Biochemist: What is the target, and where does the binder meet it?

Structural biologist: It is a bacteriophage protein from Burkholderia, possibly a single domain of it. The site is mostly helical, with hydrophobic side chains among polar and charged ones. All structures and binding outcomes here are computed predictions, not measurements.

Biochemist: The target sequence is: MSKFRLPNEVTMIAMCAADQFAQLEALFDAVRSHLPEGSYERSLVDMGQGVASRYSAEMRRTAMPEVRHV

The starting minibinder is: EEEEEEEEEEEEEEEEENPVEKLDDKQERLKKLAAIAIVKILKKLKDGDPDEEELAEIVKKLLRLLRKLAKLYLKMIKKAA

Modelled complex:
Amino acid sequence: MSKFRLPNEVTMIAMCAADQFAQLEALFDAVRSHLPEGSYERSLVDMGQGVASRYSAEMRRTAMPEVRHV
Amino acid sequence: EEEEEEEEEEEEEEEEENPVEKLDDKQERLKKLAAIAIVKILKKLKDGDPDEEELAEIVKKLLRLLRKLAKLYLKMIKKAA
Repeated sequence: MSKFRLPNEVTMIAMCAADQFAQLEALFDAVRSHLPEGSYERSLVDMGQGVASRYSAEMRRTAMPEVRHV
Repeated sequence: EEEEEEEEEEEEEEEEENPVEKLDDKQERLKKLAAIAIVKILKKLKDGDPDEEELAEIVKKLLRLLRKLAKLYLKMIKKAA
């Protein structure tokens, strides 16, 4: 590539965020696997895992090189 | 648009640091705090200590941290757009 093109700042930031939320999702999953099914604590952790998963997916969508407007 | 900026449009203190780098540092701290909280939960489960109210408090704190991280990243993305 003779003409260097820097990645868009939005893309860089969004990819970083997606990775961090995915790491948190994996940590929630680890905690969840240690909790009995149907317990209150497992439900809270499952909710946290879902929130992290949605944030990760949303950030990954924002990182795509299509239109990324405010 | 404000690439290489030392300070954002908001008048922050003059730390002689890149505002984006400052946000990265804050975001990294929040991620570390969340990881520490999760490790605490795992430790309590391994010790066989059924302290449900403490576990619930830690999980609620993690949810709060997730929200703060999302807000921080959205602000960074908005400034970069």

What happens with binder Glu3 to Asn, Lys31 to His, Ala35 to Leu and Leu63 to Phe?

Structural biologist: The start, our running best, has no reliable placement on the target, so its contacts are unknown. This variant ranks about the same. His31 meets target Gln20 and Leu24, Leu35 meets target Leu24 and Leu27, and Phe63 meets target Met47 and Gly48. Asn3 finds no lasting partner.

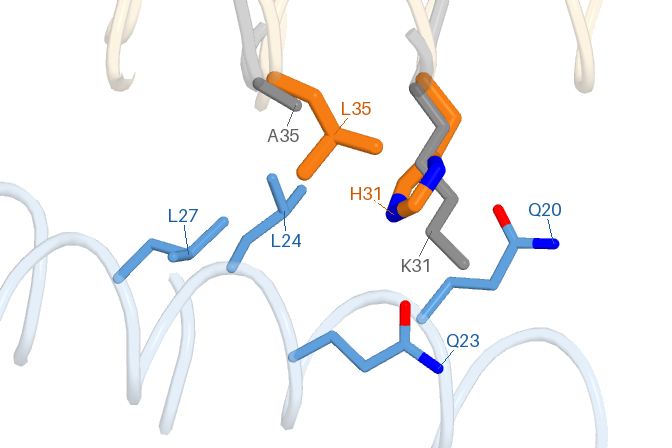
Lys31 to His and Ala35 to Leu, with old side chains gray, new ones orange, and target Gln20, Gln23, Leu24 and Leu27 blue. Dashes in these pictures mark polar contacts in a single prediction; the text follows the consensus of the predictions, so the two can differ.

Biochemist: And Gln27 to Glu, in the binder's first helix?

Structural biologist: The ranking hardly moves. The glutamate makes no consistent contact.

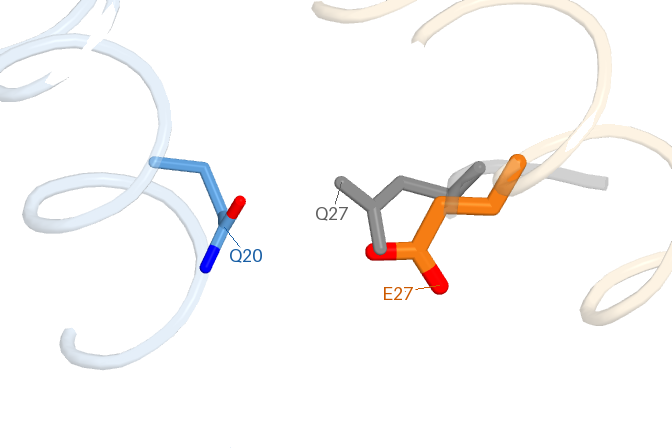
Gln27 to Glu, with target Gln20.

Biochemist: What about Glu3 to Tyr, Leu45 to Met, Val59 to Tyr and Lys60 to Arg?

Structural biologist: That ranks lower. Its placement remains uncertain, so no contact or single edit can be blamed.

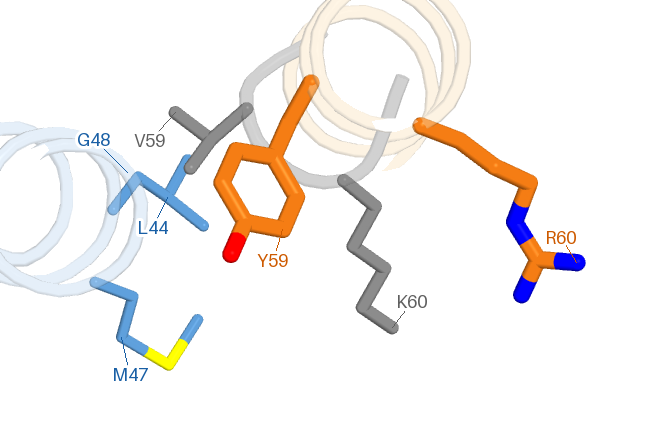
Val59 to Tyr and Lys60 to Arg, the old binder overlaid on the new pose, with target Leu44, Met47 and Gly48.

Biochemist: Glu28 to Ser, Glu52 to Pro, Val59 to Ile and Lys60 to Asp?

Structural biologist: It is roughly level with the start. Ile59 rests on target Leu44 and Val45, Pro52 grazes target Glu41, and the others hold no contact.

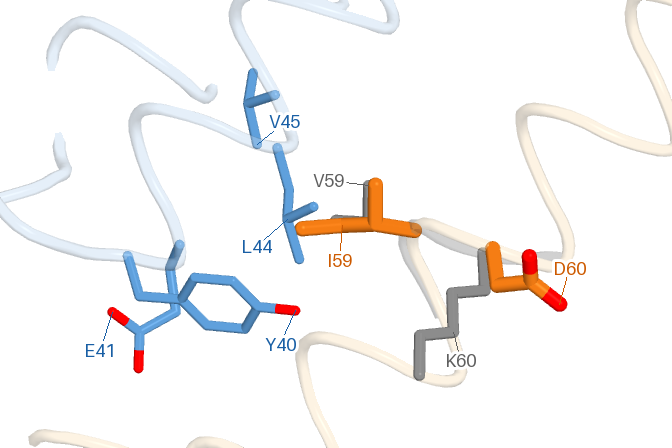
Val59 to Ile and Lys60 to Asp, with target Tyr40, Glu41, Leu44 and Val45.

Biochemist: What does the charge reversal Lys31 to Glu do?

Structural biologist: It makes little difference, although Glu31 lies against target Gln20.

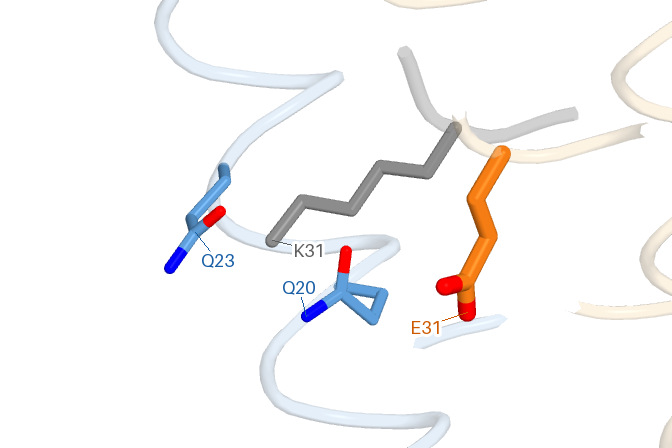
Lys31 to Glu, with target Gln20 and Gln23.

Biochemist: And Lys78 to Gln, late in the second helix?

Structural biologist: The rank is similar, and the binder still has no settled position.

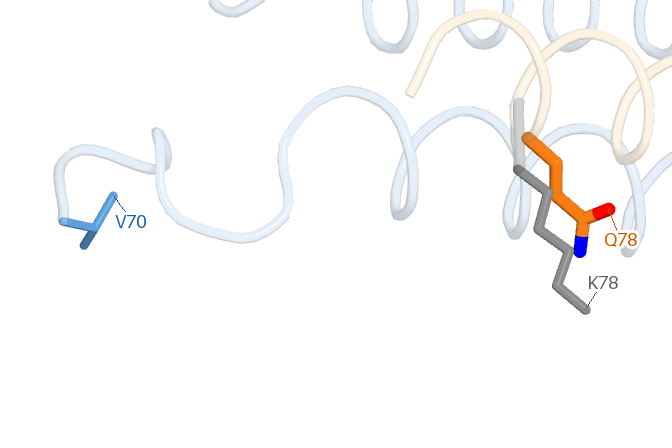
Lys78 to Gln, with target Val70.

Biochemist: Glu52 to Arg, at that helix's other end?

Structural biologist: Essentially a tie. Arg52 forms a salt bridge with target Glu41, but that pairing seems insufficient, and the start remains the running best.

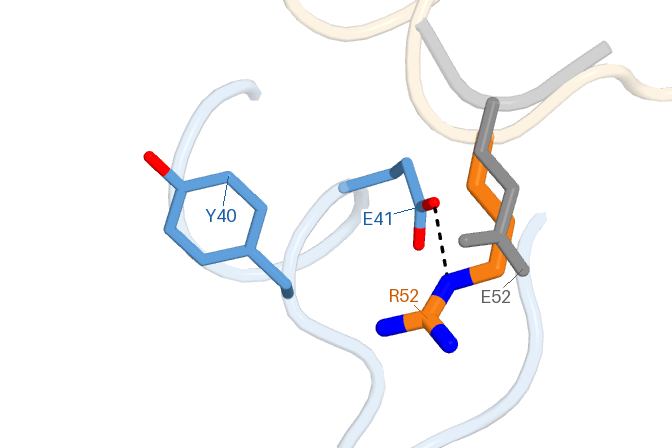
Glu52 to Arg, with target Tyr40 and Glu41.

Biochemist: How about Ala70 to Tyr, also in the second helix?

Structural biologist: This ranks far higher and becomes the running best. Tyr70 sits against target Phe21, Tyr55, Glu58 and Met59, and hydrogen-bonds to Glu58. Its ring can cover surface beyond a methyl group's reach, which probably helps this version of the binder settle.

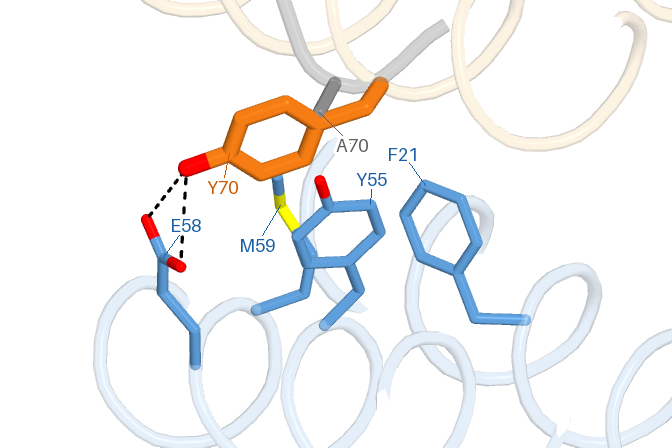
Ala70 to Tyr, with target Phe21, Tyr55, Glu58 and Met59.

Biochemist: With Tyr70 kept, what of Leu45 to Ile in the first helix?

Structural biologist: The leucine touches target Ala30, Val31 and His34, with a backbone hydrogen bond to His34. The variant ranks lower. Ile45 meets target His34 and Leu35, and contacts elsewhere rearrange. Branching nearer the backbone may suit this helical position less well.

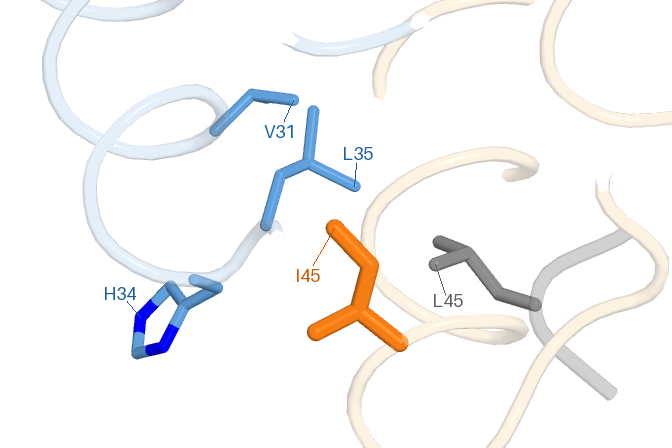
Leu45 to Ile, the old binder overlaid on the new pose, with target Val31, His34 and Leu35.

Biochemist: And Ala34 to Lys, in the same helix?

Structural biologist: The alanine only brushes target Gln20. The rank stays about the same, so the edit is dropped. Lys34 hydrogen-bonds to target Gln20 and Gln23 and leans on Leu24. Losses may offset that, including the hydrogen bonds from binder Lys31 and Tyr73 to Gln20.

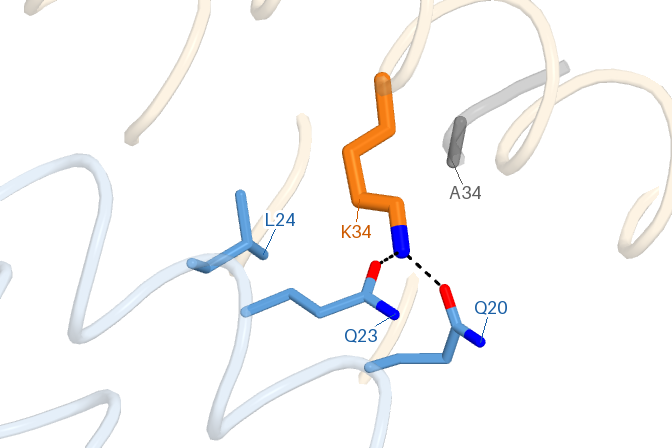
Ala34 to Lys, with target Gln20, Gln23 and Leu24.

Biochemist: Suppose Ala34 to Lys comes with Lys31 to Ile, Asp51 to Thr and Lys79 to Ile?

Structural biologist: Beforehand, Ala34 brushes target Gln20 and Lys31 makes a backbone hydrogen bond to it, while Asp51 and Lys79 lack stable contacts. The combination ranks higher, and all four edits enter the running best. Lys34 makes the same contacts as it does alone, Ile31 rests against Gln20, and Thr51 and Ile79 remain unengaged. Since Lys34 alone brings no gain, some companion edit presumably matters, but none is isolated.

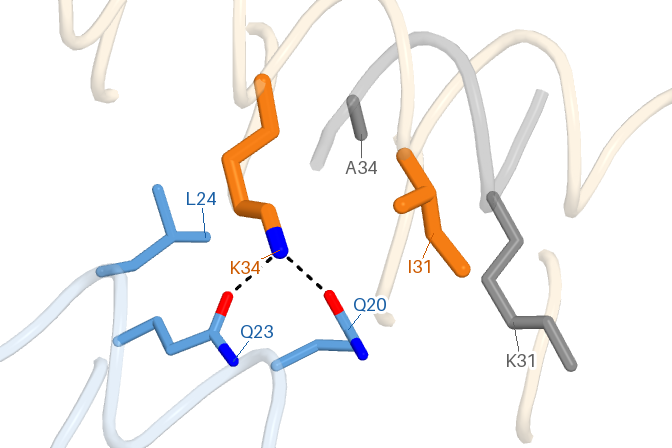
Ala34 to Lys and Lys31 to Ile, with target Gln20, Gln23 and Leu24.

Biochemist: What about Tyr70 to Asn, Tyr73 to Phe, Ile77 to Val and Ala80 to Tyr?

Structural biologist: Tyr70 occupies its patch around target Tyr55. Tyr73 touches target Ile13, Ala17 and Gln20; Ile77 touches target Ile13, Ala14, Met59 and Thr62; and Ala80 touches target Glu9. The variant ranks far lower, with no dependable placement. Reshaping so much of the second helix's face probably spoils its fit, though the edits cannot be separated.

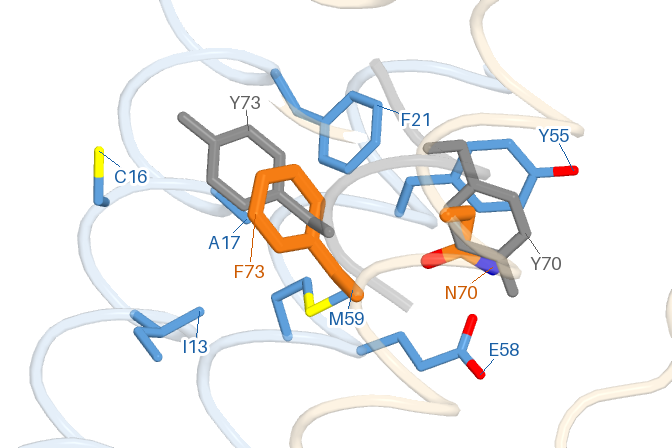
Tyr73 to Phe and Tyr70 to Asn, with target Ile13, Cys16, Ala17, Phe21, Tyr55, Glu58 and Met59.

Biochemist: And Tyr70 to Ala alone, removing the ring and its hydrogen bond to target Glu58?

Structural biologist: It ranks about level, and the running best keeps tyrosine. Ala70 still touches target Phe21 and Tyr55. Binder Lys34 loses its hydrogen bonds and Ile31 its contact, while Ala35, Ile38 and Val39 gain contacts that may compensate. The tyrosine's value apparently depends on the surrounding sequence.

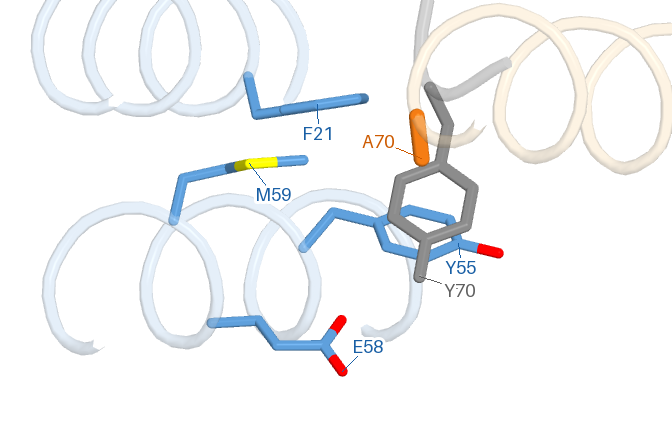
Tyr70 to Ala, with target Phe21, Tyr55, Glu58 and Met59.

Biochemist: How does Leu45 to Ile fare in this running best?

Structural biologist: Here the leucine lies on target Val31 and His34. The variant ranks far lower. Isoleucine keeps both partners, suggesting that shape or helix preference matters. Binder Ile31 and Lys34 lose interactions too, but that happens with Tyr70 to Ala at no evident cost.

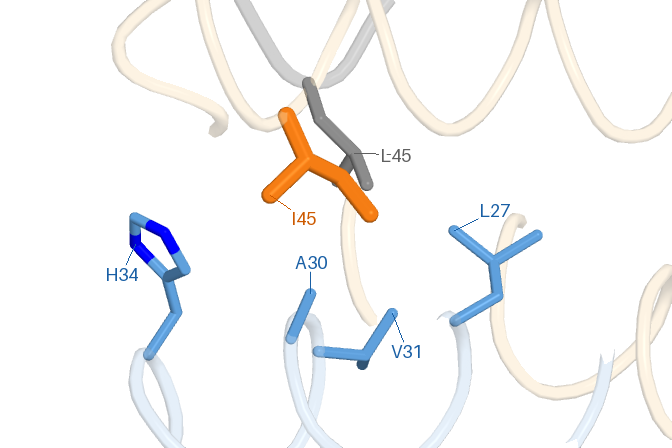
Leu45 to Ile, the old binder overlaid on the new pose, with target Leu27, Ala30, Val31 and His34.

Biochemist: Leu55 to Arg, in the second helix?

Structural biologist: The leucine contacts target Leu35. With arginine, the design ranks far lower. Arg55 forms a salt bridge with target Glu41, the binder shifts, and its Lys34 hydrogen bonds disappear. The charge pair seems a poor trade for hydrophobic packing.

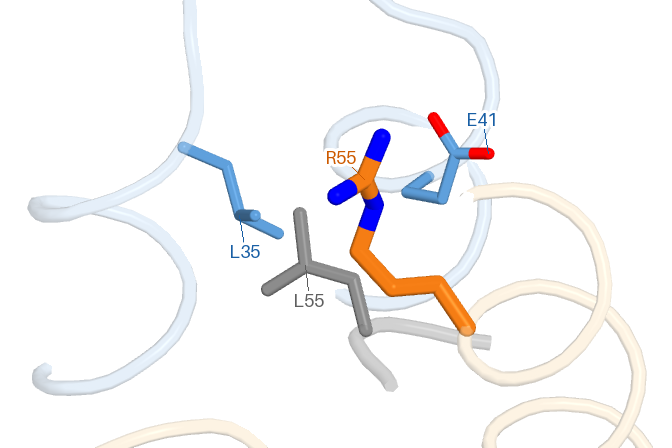
Leu55 to Arg, with target Leu35 and Glu41.

Biochemist: And Leu62 to Lys, further along?

Structural biologist: Leu62 sits against target Leu27 and Phe28. This ranks far lower as well. Lysine keeps those neighbours, but holding a charge beside such nonpolar side chains is probably costly.

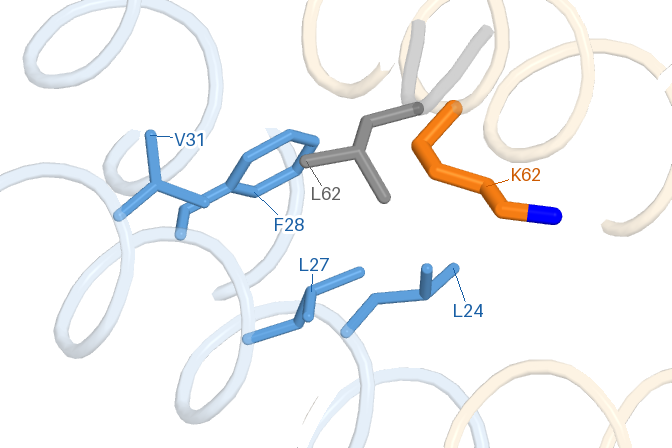
Leu62 to Lys, with target Leu24, Leu27, Phe28 and Val31.

Biochemist: What about Leu69 to Tyr?

Structural biologist: That second-helix leucine touches target Phe21. The variant ranks lower, even though Tyr69 reaches target Gln20 and Leu24 as well. The contacts alone don't explain the drop.

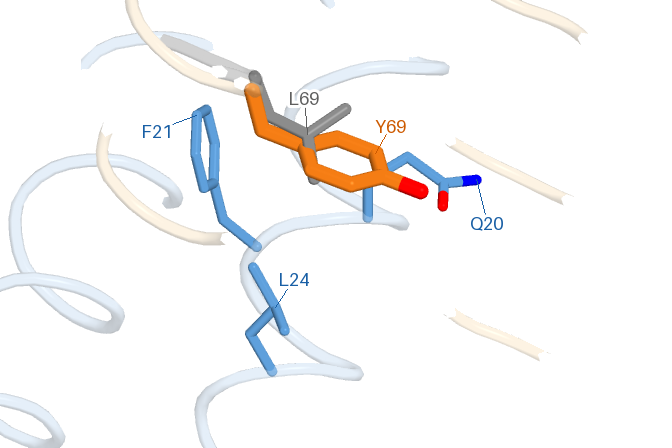
Leu69 to Tyr, with target Gln20, Phe21 and Leu24.

Biochemist: And Val59 to Ala, in the same helix?

Structural biologist: The valine rests on target Leu44 and Val45. Alanine ranks far higher, giving a new running best. Ala59 keeps only Val45, but binder Leu45 gains target Ala30, and binder Glu52 gains target Leu35 and Pro36, while binder Ile38 loses target Leu27. A smaller side chain that favors helices may let this end seat better. That fits the lack of gain with isoleucine or tyrosine here, though both come with other edits.

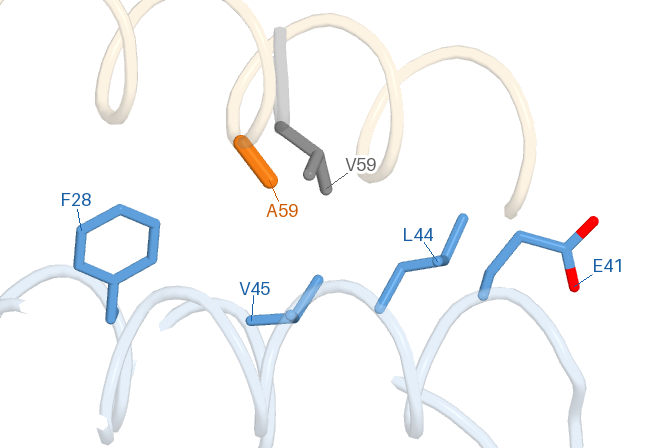
Val59 to Ala, with target Phe28, Glu41, Leu44 and Val45.

Biochemist: Which design is best overall?

Structural biologist: That one, which ranks far higher than the start and has a confidently predicted interface. It carries Lys31 to Ile, Ala34 to Lys, Asp51 to Thr, Val59 to Ala, Ala70 to Tyr and Lys79 to Ile.

Its sequence is: EEEEEEEEEEEEEEEEENPVEKLDDKQERLIKLKAIAIVKILKKLKDGDPTEEELAEIAKKLLRLLRKLYKLYLKMIKIAA

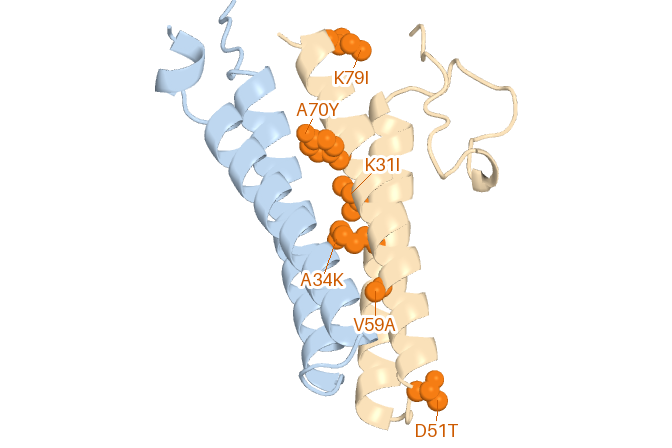
The whole final complex, with the target pale blue, the binder pale orange and side chains that differ from the start as orange spheres.

Biochemist: So what does this target want from a binder?

Structural biologist: The predictions favor a long hydrophobic face across both helices. Binder Leu45, Leu55 and Leu62 cover the target from Leu27 to Leu35, with a small residue at binder position 59 against target Val45. Binder Leu66, Leu69 and Tyr70 gather around target Phe21, the tyrosine helping greatly in one background but being dispensable in another. Binder Tyr73, Met76 and Ile77 cover target Ile13, and Ile31 and Lys34 meet the polar patch at target Gln20, though their individual worth is unresolved.

The predictions disfavor isoleucine at binder position 45, positive charges at 55 and 62, tyrosine at 69, and the combined replacement at 70, 73, 77 and 80. They appear to reward side chains that fit, more than added bulk or an extra salt bridge.